The target, a (2Fe-2S) ferredoxin from Cytophagales, had this sequence: MKHFSRSPECVFYVCCGSKCKKLGGKHLYKQMKGEVKHRHLKRHAQVIKTGCTDRCKMGPIVAVMPRNEWLLQVTEEMAVGLIHEYSKK

The starting binder, a nanobody, had this one: EVQLVESGGGLVQPGGSLTLSCAASGFTVSYRTTAWYRQAPGKKRELVAFITSSGITSYMDSVKGRFTISRDNAKNSVYLQMNSLRAEDTAVYYCAAQNLELGRWSWGQGTLVTVSS

A model of the two together, with the target as the first chain:
């Protein structure tokens, strides 16, 4: 097990399993990572892709931690807003 | 059956205000992300604002500080308060909500906002 020197304040988990990928999850993941980099937020927010079980039928799915908010059918436009609003502080 | 009905559009002078309403039926607005979009003639539809189930709001830069999205759970309705209106805000405004049963967004019919002197 490796120890990070610092945890991000916010983590976005983007479902990229087979059903979610068909609904655009991989593209959304790449867009969200790019937005975090563009806004210089890498110290405050992390975007992690995940696999899914066959339960991810309402993709693209983004889970936001530590708030534990699960967002369904996330569009590209909404992803920009999510990064800005959830990454504050 | 999921239905969204917008109202409150009209003609207003620059600098004026309007409140758009979106009455929802067939689902509970507090359980879904709800958004306002707009489309000007000859332009692509664009996201204006959204409110998540937890009440987090977000706005496009061009309307931030002028527009406010809100939700009234007792009336199962979402609102867009538009202040300091400008000519470029002229568009048909659409209410939209996630429809988990259909796996897509459900849309209202739209309400026209015209900002003209």
């Amino acid at each position: 097990m490796k120890h990070f020197s610092r945890s991000p304040e916010c983590v976005f988990y983007v479902c990229c399993g087979s059903k979610c990928k068909k609904l655009g999850g991989k593209h959304l993941y790449k867009q969200m990572k790019g937005e975090v980099k563009h806004r210089h937020l890498k110290r405050h927010a992390q975007v992690i892709k995940t696999g899914c079980t066959d339960r991810c039928k309402m993709g693209p799915i983004v889970a936001v931690m530590p708030r534990n908010e699960w967002l369904l059918q996330v569009t590209e436009e909404m992803a920009v807003g999510l990064i800005h609003e959830y990454s504050k502080k | 059956e999921v239905q969204l009905v917008e109202s409150g559009g009209g003609l207003v002078q620059p600098g004026g205000s309007l409140t758009l309403s979106c009455a929802a039926s067939g689902f509970t607005v507090s359980y879904r992300t709800t958004a306002w979009y707009r489309q000007a003639p000859g332009k692509k539809r664009e996201l204006v604002a959204f409110i998540t189930s937890s009440g987090i709001t977000s706005y496009m830069d061009s309307v931030k500080g002028r527009f406010t999205i809100s939700r009234d759970n007792a009336k199962n309705s979402v609102y867009l308060q538009m202040n300091s209106l400008r000519a470029e805000d002229t568009a048909v405004y659409y209410c939209a909500a996630q429809n988990l049963e259909l796996g897509r967004w459900s849309w209202g019919q739209g309400t026209l906002v015209t900002v003209s002197s």

The site centered on a target strand, Asn68 to Leu71, the following loop at Leu72 and Gln73, and a helix running through Glu77 to Tyr86. The binder's CDR2 lay against the helix and hydrogen-bonded to target Glu69, while CDR3 met the loop. Numbering here is sequential along each chain, not an antibody scheme. All structures and binding effects were computed, not measured.

The first mutant combined Arg32→Thr, Ser53→Arg, Ser58→Val and Leu100→Tyr. Binder Arg32 had no lasting contact, Ser53 grazed target Glu69, Ser58 lay on target Gly81, and Leu100 met target Met58 and Leu72. Introduced together, the edits produced a predicted gain in binding, and this became the working design. Arg53 hydrogen-bonded to the target backbone at Arg67 and Asn68, Val58 reached target Glu85, and Tyr100 packed against target Trp70 and bonded to its backbone. A better grip on the strand probably helped, though no edit was isolated.

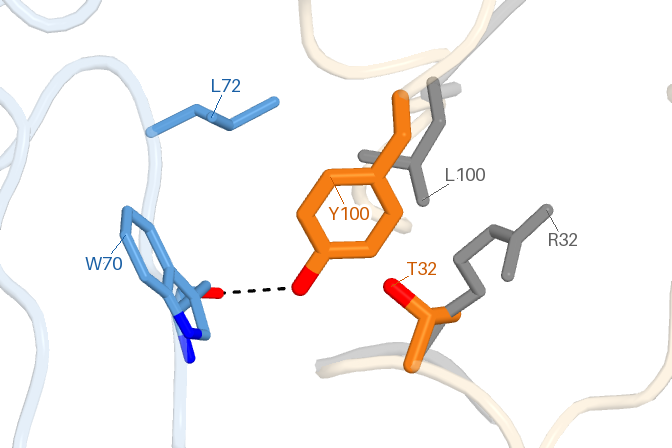
Leu100→Tyr and Arg32→Thr, with old side chains gray (overlaid on the new pose), new ones orange, and target Trp70 and Leu72 blue. These views use one predicted model apiece and draw its polar contacts as dashes; the text goes by what most predictions agree on, which may be fewer bonds.

Next came Val58→Leu, Gln98→Leu, Tyr100→Phe and Trp105→Tyr. Val58 had rested on the helix, and the other three had bonded to the target backbone at Trp70 or Leu72. The modelled effect was to reduce binding greatly. No reliable pose emerged, so the cause was uncertain, although leucine and phenylalanine lack the polar groups that had made some of those bonds.

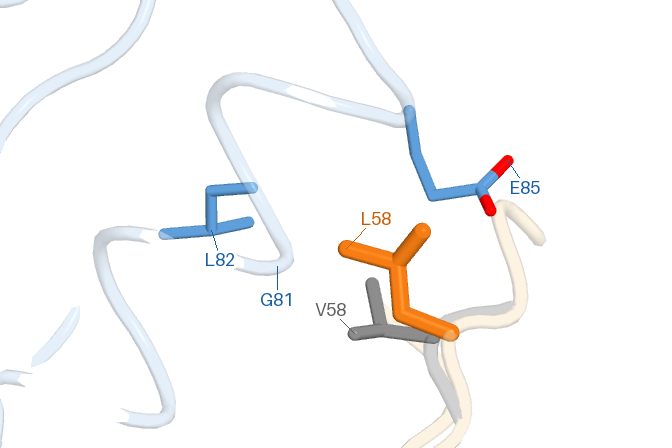
Val58→Leu, overlaid on the earlier pose, with target Gly81, Leu82 and Glu85.

Thr33→Leu and Gln98→Phe replaced a threonine that grazed target Leu71 and the glutamine bonded to the nearby backbone. The pair sharply reduced predicted affinity. This binder could not be placed confidently either; the larger side chains may have crowded the strand.

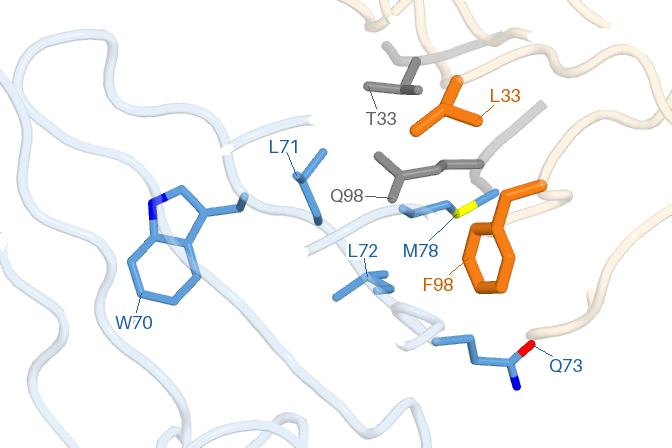
Gln98→Phe and Thr33→Leu near target Trp70, Leu71 and Leu72.

Another mutant carried Tyr31→Arg, Val58→Ser, Gln98→Met and Tyr100→Leu. Binder Tyr31 had no steady partner, Val58 touched the helix, and Gln98 and Tyr100 bonded to the backbone of target Trp70. In the working design, these edits produced a computed loss in binding. Met98 lay against target Leu72 and Gln73, while Leu100 hardly reached the target. Neither kept the backbone hydrogen bonds, a plausible cost.

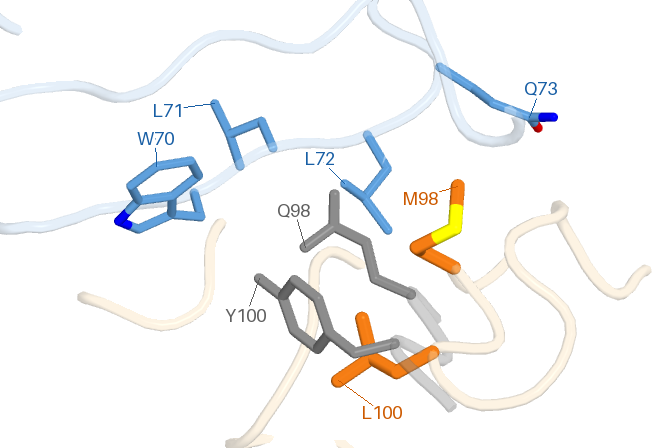
Gln98→Met and Tyr100→Leu beside target residues Trp70 to Gln73.

Ser54→Gly removed a hydroxyl that bonded to target Glu69. It did essentially nothing to predicted binding. Gly54 still held that glutamate through its backbone, so the hydroxyl appeared dispensable. The working design kept serine.

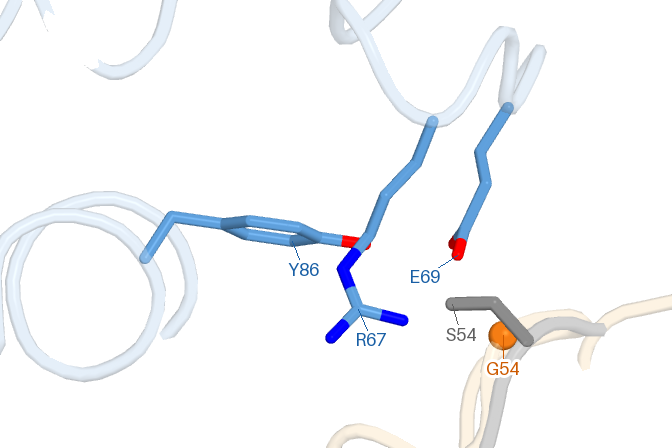
Ser54→Gly with target Arg67, Glu69 and Tyr86.

Trp105→Ile replaced a large ring that touched target Gln73 and Met78 and bonded to the backbone of target Leu72. The substitution greatly enhanced predicted affinity and was carried forward. Ile105 gave up the hydrogen bonding and settled against target Met58, Leu72 and Gln73. In this design, binder Tyr100 also engaged target Arg55. A compact, branched hydrocarbon apparently fitted this largely nonpolar patch better than the indole had.

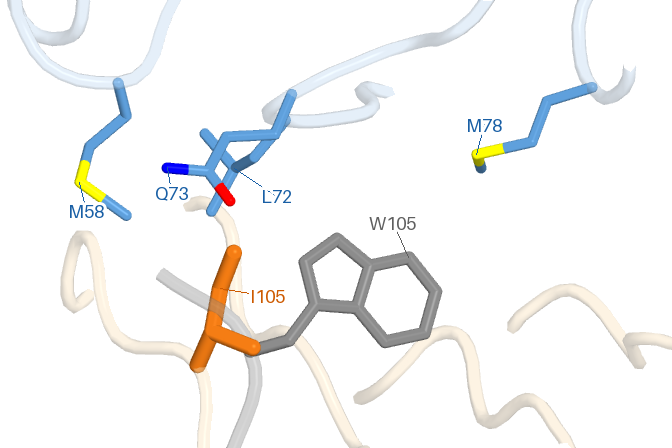
Trp105→Ile among target Met58, Leu72, Gln73 and Met78.

Arg53→Lys, Val58→Ser, Gln98→Met and Ile105→Tyr followed. Arg53 and Gln98 had bonded to the target backbone at Asn68 and Leu72, Val58 had touched target Gly81 and Leu82, and Ile105 had occupied its new patch. The set produced a large loss in modelled binding. Both bonds disappeared, Ser58 lost target Leu82, and Tyr105 made only glancing contact. Met98 packed against target Leu71, Leu72 and Met78, which evidently did not compensate.

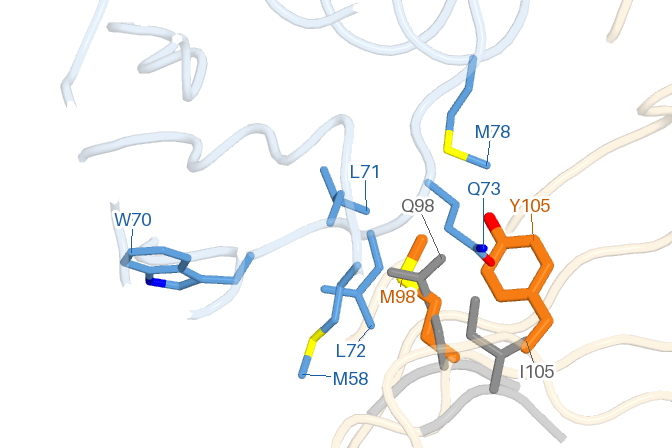
Gln98→Met and Ile105→Tyr with target Met58, Leu71, Leu72 and Met78.

Leu102→Glu changed a residue that only brushed target Arg55. Predicted binding hardly moved, and the edit was not kept. Glu102 also just brushed the arginine, forming no salt bridge. An opposite charge nearby seemed worth little without close contact.

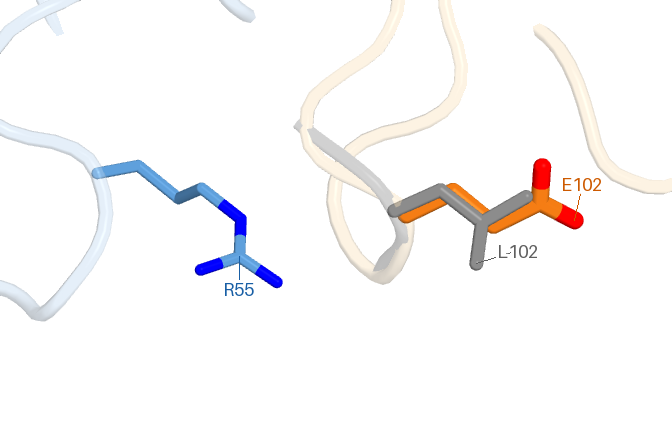
Leu102→Glu near target Arg55.

Arg53→Leu and Gly103→Tyr altered the arginine bonded to target Asn68 and a glycine that skimmed target Arg55, Met58 and Leu72. Together they strongly reduced computed affinity. Leu53 lay on target Glu69 without the old bond. Tyr103 reached target Arg55 and Lys57, while binder Tyr100 lost its hold on that arginine, so the new ring may have displaced a more useful contact.

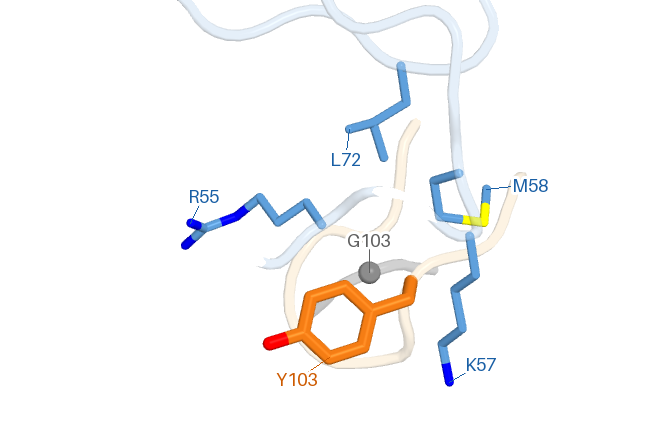
Gly103→Tyr with target Arg55, Lys57, Met58 and Leu72.

Ile56→Thr and Gly103→Ala changed that same glycine and an isoleucine lying against target Arg67, Glu85 and Tyr86. They produced a gain in predicted binding and entered the working design. Thr56 stayed against target Glu85 and Tyr86 and added a hydrogen bond to the tyrosine, whereas Ala103 remained marginal. A hydroxyl in these polar surroundings was the likelier explanation, but the edits were not separated.

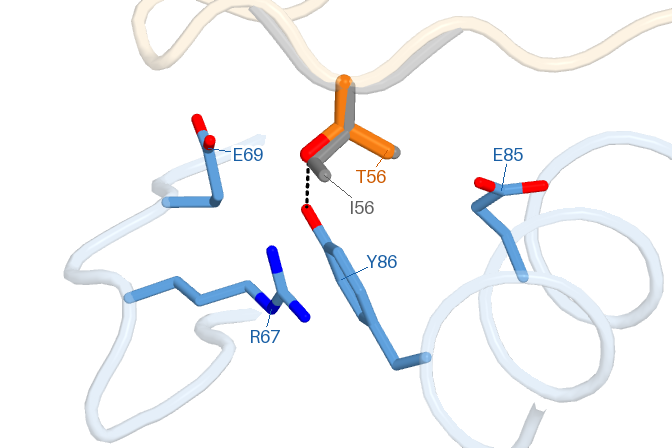
Ile56→Thr with target Arg67, Glu69, Glu85 and Tyr86.

The next mutant held Thr56→Ile, Tyr100→Phe, Ala103→Gly and Ile105→Tyr. Besides reversing the preceding pair, it changed Tyr100, which touched target Arg55, Ile61, Trp70 and Leu72, and Ile105 beside target Met58. Its expected effect was to weaken binding greatly. Phe100 lost target Arg55 and Ile61, Tyr105 lost target Met58, and Ile56 could not hydrogen-bond to target Tyr86. Any of these might have mattered.

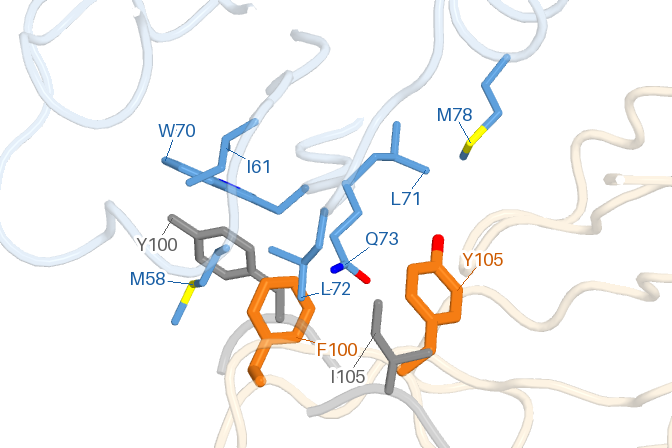
Tyr100→Phe and Ile105→Tyr with target Met58, Ile61, Trp70 and Leu72.

Ser54→Asp, Thr56→Val, Thr57→Val and Tyr100→Arg were tried together. The old residues had respectively bonded to target Glu69, bonded to target Tyr86, grazed target Glu85 and covered the patch around target Trp70. The substitutions reduced predicted affinity steeply. Asp54 gained a salt bridge to target Arg67 but sat near the like charge of target Glu69. Val56 lacked the hydroxyl, and Arg100 kept packing only against target Trp70. Repulsion and lost packing probably outweighed the additions.

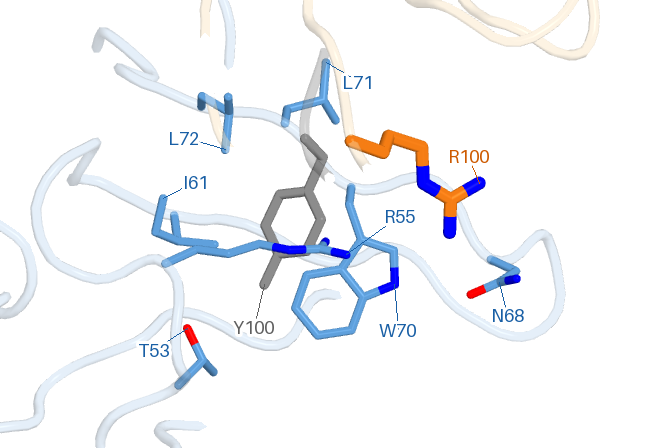
Tyr100→Arg with target Arg55, Ile61, Trp70 and Leu72.

Thr33→Leu and Arg53→Lys replaced a threonine now resting on target Leu71 and the arginine bonded to target Asn68 and Glu69. They produced no net change in modelled binding and were not retained. Leu33 additionally reached target Met78, while Lys53 lost the hydrogen bonds. Either both effects were small or they cancelled. Tolerance of Leu33 here pointed toward Phe98 as the trouble in their earlier pairing.

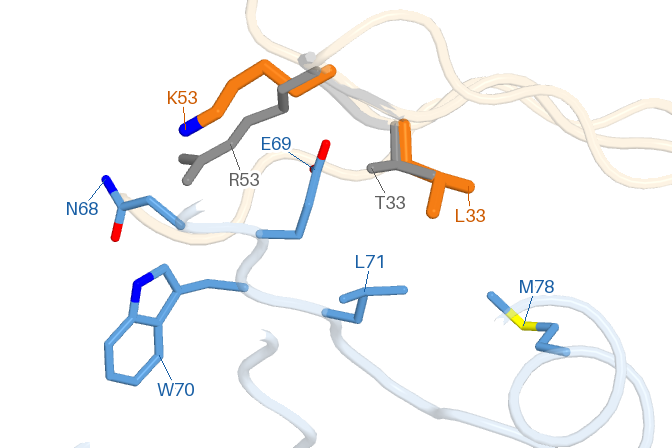
Arg53→Lys and Thr33→Leu with target Asn68, Glu69, Leu71 and Met78.

Thr56→Ile, Thr57→Ile, Val58→Ser and Tyr100→Leu changed the stretch facing the target helix and the ring spanning target Arg55, Ile61 and Trp70. The computed result was much weaker binding. Ile56 lost the bond to target Tyr86, Ser58 missed target Leu82, and Leu100 no longer reached target Ile61. Both binder loops seemed to have loosened.

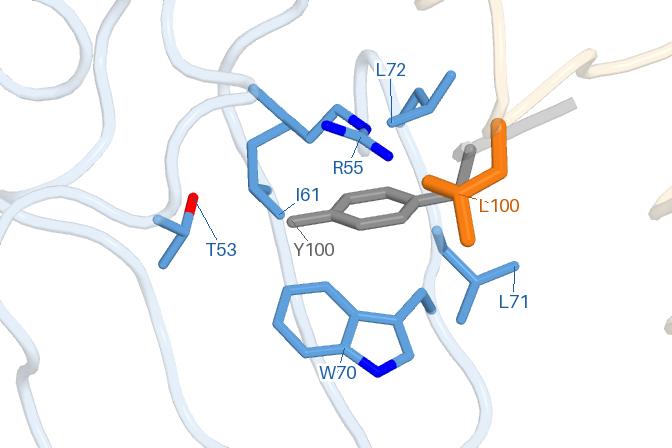
Tyr100→Leu with target Arg55, Ile61, Trp70 and Leu72.

Tyr100→Leu was then paired with Glu101→Asp; both original residues had held target Arg55 through their backbones. The pair greatly reduced expected affinity. Leu100 kept its backbone bond and much of the packing but again missed target Ile61, and Asp101 let go of the arginine. The tyrosine's reach probably mattered, although the shortened neighbor could have shared the blame.

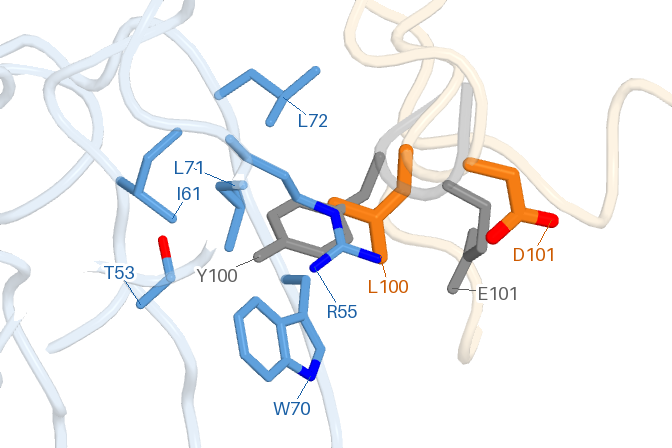
Tyr100→Leu and Glu101→Asp near target Arg55, Ile61 and Trp70.

Another set comprised Thr56→Ile, Val58→Leu, Gln98→Leu and Ala103→Gly. Thr56 and Gln98 had bonded to target Tyr86 and Leu72, Val58 had sat on the helix, and Ala103 had made little contact. The edits produced a large predicted loss in binding. Leu58 kept valine's partners, but both hydrogen bonds vanished, and binder Asp61 approached the like-charged target Glu77. Trading bonded polar groups for hydrocarbon was a likely cause.

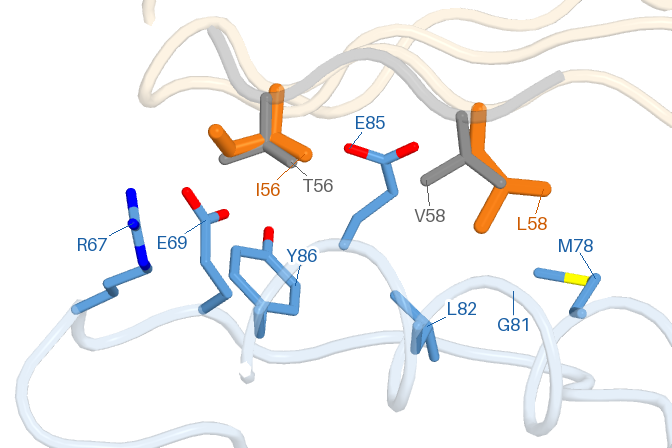
Thr56→Ile and Val58→Leu with target Gly81, Leu82, Glu85 and Tyr86.

Gln98→Asp changed only the residue that touched target Leu72 and bonded to its backbone. Its effect in the model was to reduce binding greatly. Asp98 retained both interactions, so its own contacts did not explain the result. Burying a charge may have been costly; elsewhere, binder Leu47 lost target Met78 and binder Thr56 lost its bond to target Tyr86.

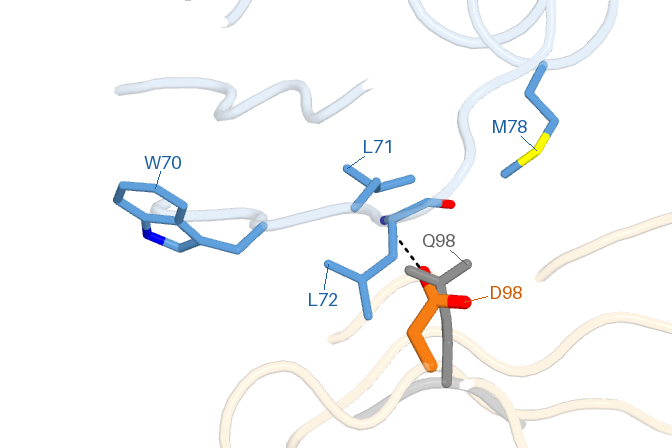
Gln98→Asp with target Trp70, Leu71, Leu72 and Met78.

Val58→Ser, on its own, replaced the side chain lying on target Gly81 and Leu82. The substitution reduced predicted affinity. Ser58 kept only the glycine contact, despite some new interactions elsewhere. Glycine leaves a shallow hollow on a helix surface, and valine's methyl groups probably filled it better.

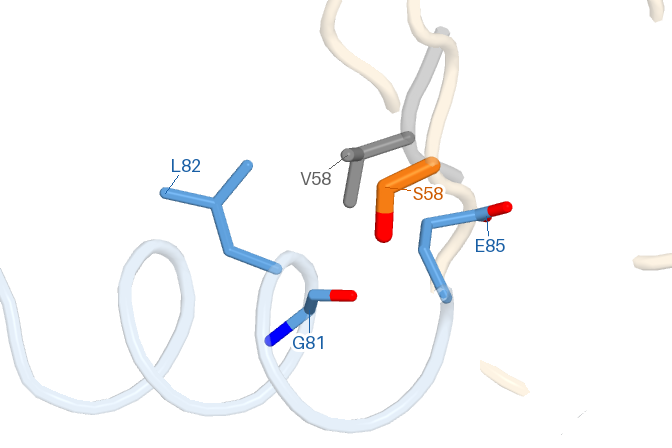
Val58→Ser against target Gly81, Leu82 and Glu85.

Thr33→Gln and Thr57→Glu replaced threonines that respectively rested on target Leu71 and skimmed target Glu85. They produced a large loss in computed binding. Gln33 gained a bond to the backbone of target Leu72, but binder Arg53 lost its bond to target Asn68, and binder Tyr100 lost its bond to target Arg55 and its packing on target Trp70. Glu57 stayed peripheral, near an acidic residue. The added bond seemingly could not offset the disturbance around it.

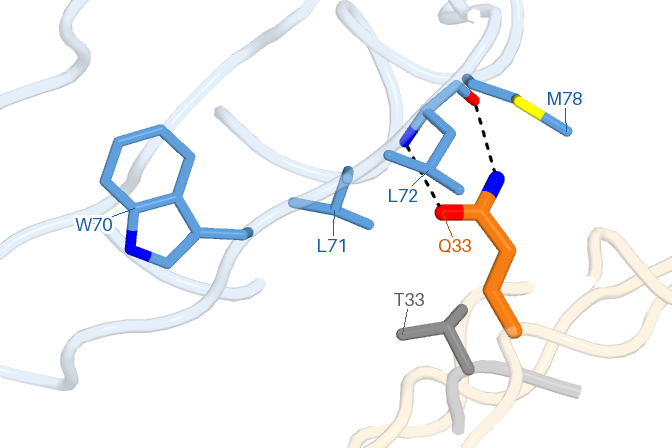
Thr33→Gln with target Trp70, Leu71, Leu72 and Met78.

The best design overall, predicted to bind far better than the start, carried Arg32→Thr, Ser53→Arg, Ile56→Thr, Ser58→Val, Leu100→Tyr, Gly103→Ala and Trp105→Ile: EVQLVESGGGLVQPGGSLTLSCAASGFTVSYTTTAWYRQAPGKKRELVAFITRSGTTVYMDSVKGRFTISRDNAKNSVYLQMNSLRAEDTAVYYCAAQNYELARISWGQGTLVTVSS

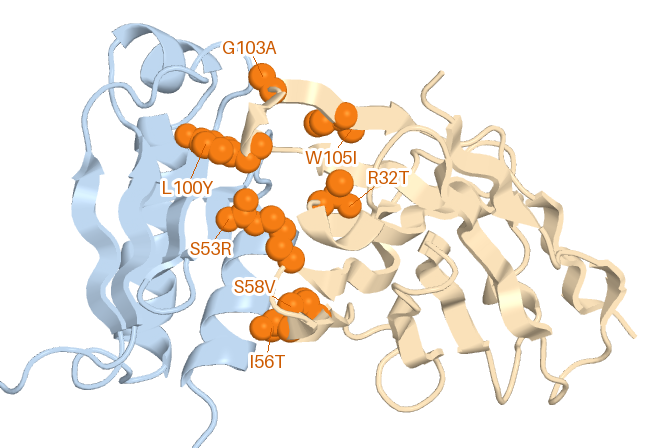
The whole final complex, with the target pale blue, the binder pale orange and side chains that differ from the start as orange spheres.

In CDR3, the predictions favored a neutral amide, Gln98, at the backbone of target Leu72; a tyrosine at 100 reaching across target Arg55, Ile61, Trp70 and Leu72; and a compact aliphatic residue, Ile105, against target Met58 and Leu72. In CDR2, they favored a small hydrophobic residue, Val58, over target Gly81 and Leu82, and a hydroxyl, Thr56, beside target Tyr86, while binder residues 52 to 54 held target Glu69. Single edits supported the choices at 58, 98 and 105, whereas those at 56 and 100 rested on combined mutants.

Binder position 54 tolerated glycine and 102 tolerated glutamate. The predictions disfavored acidic or hydrophobic replacements at 98, aromatic rings at 105, serine at 58, and every mutant that gave up Tyr100. They also disfavored mutants that gained contacts while disturbing that tyrosine's hold on the target.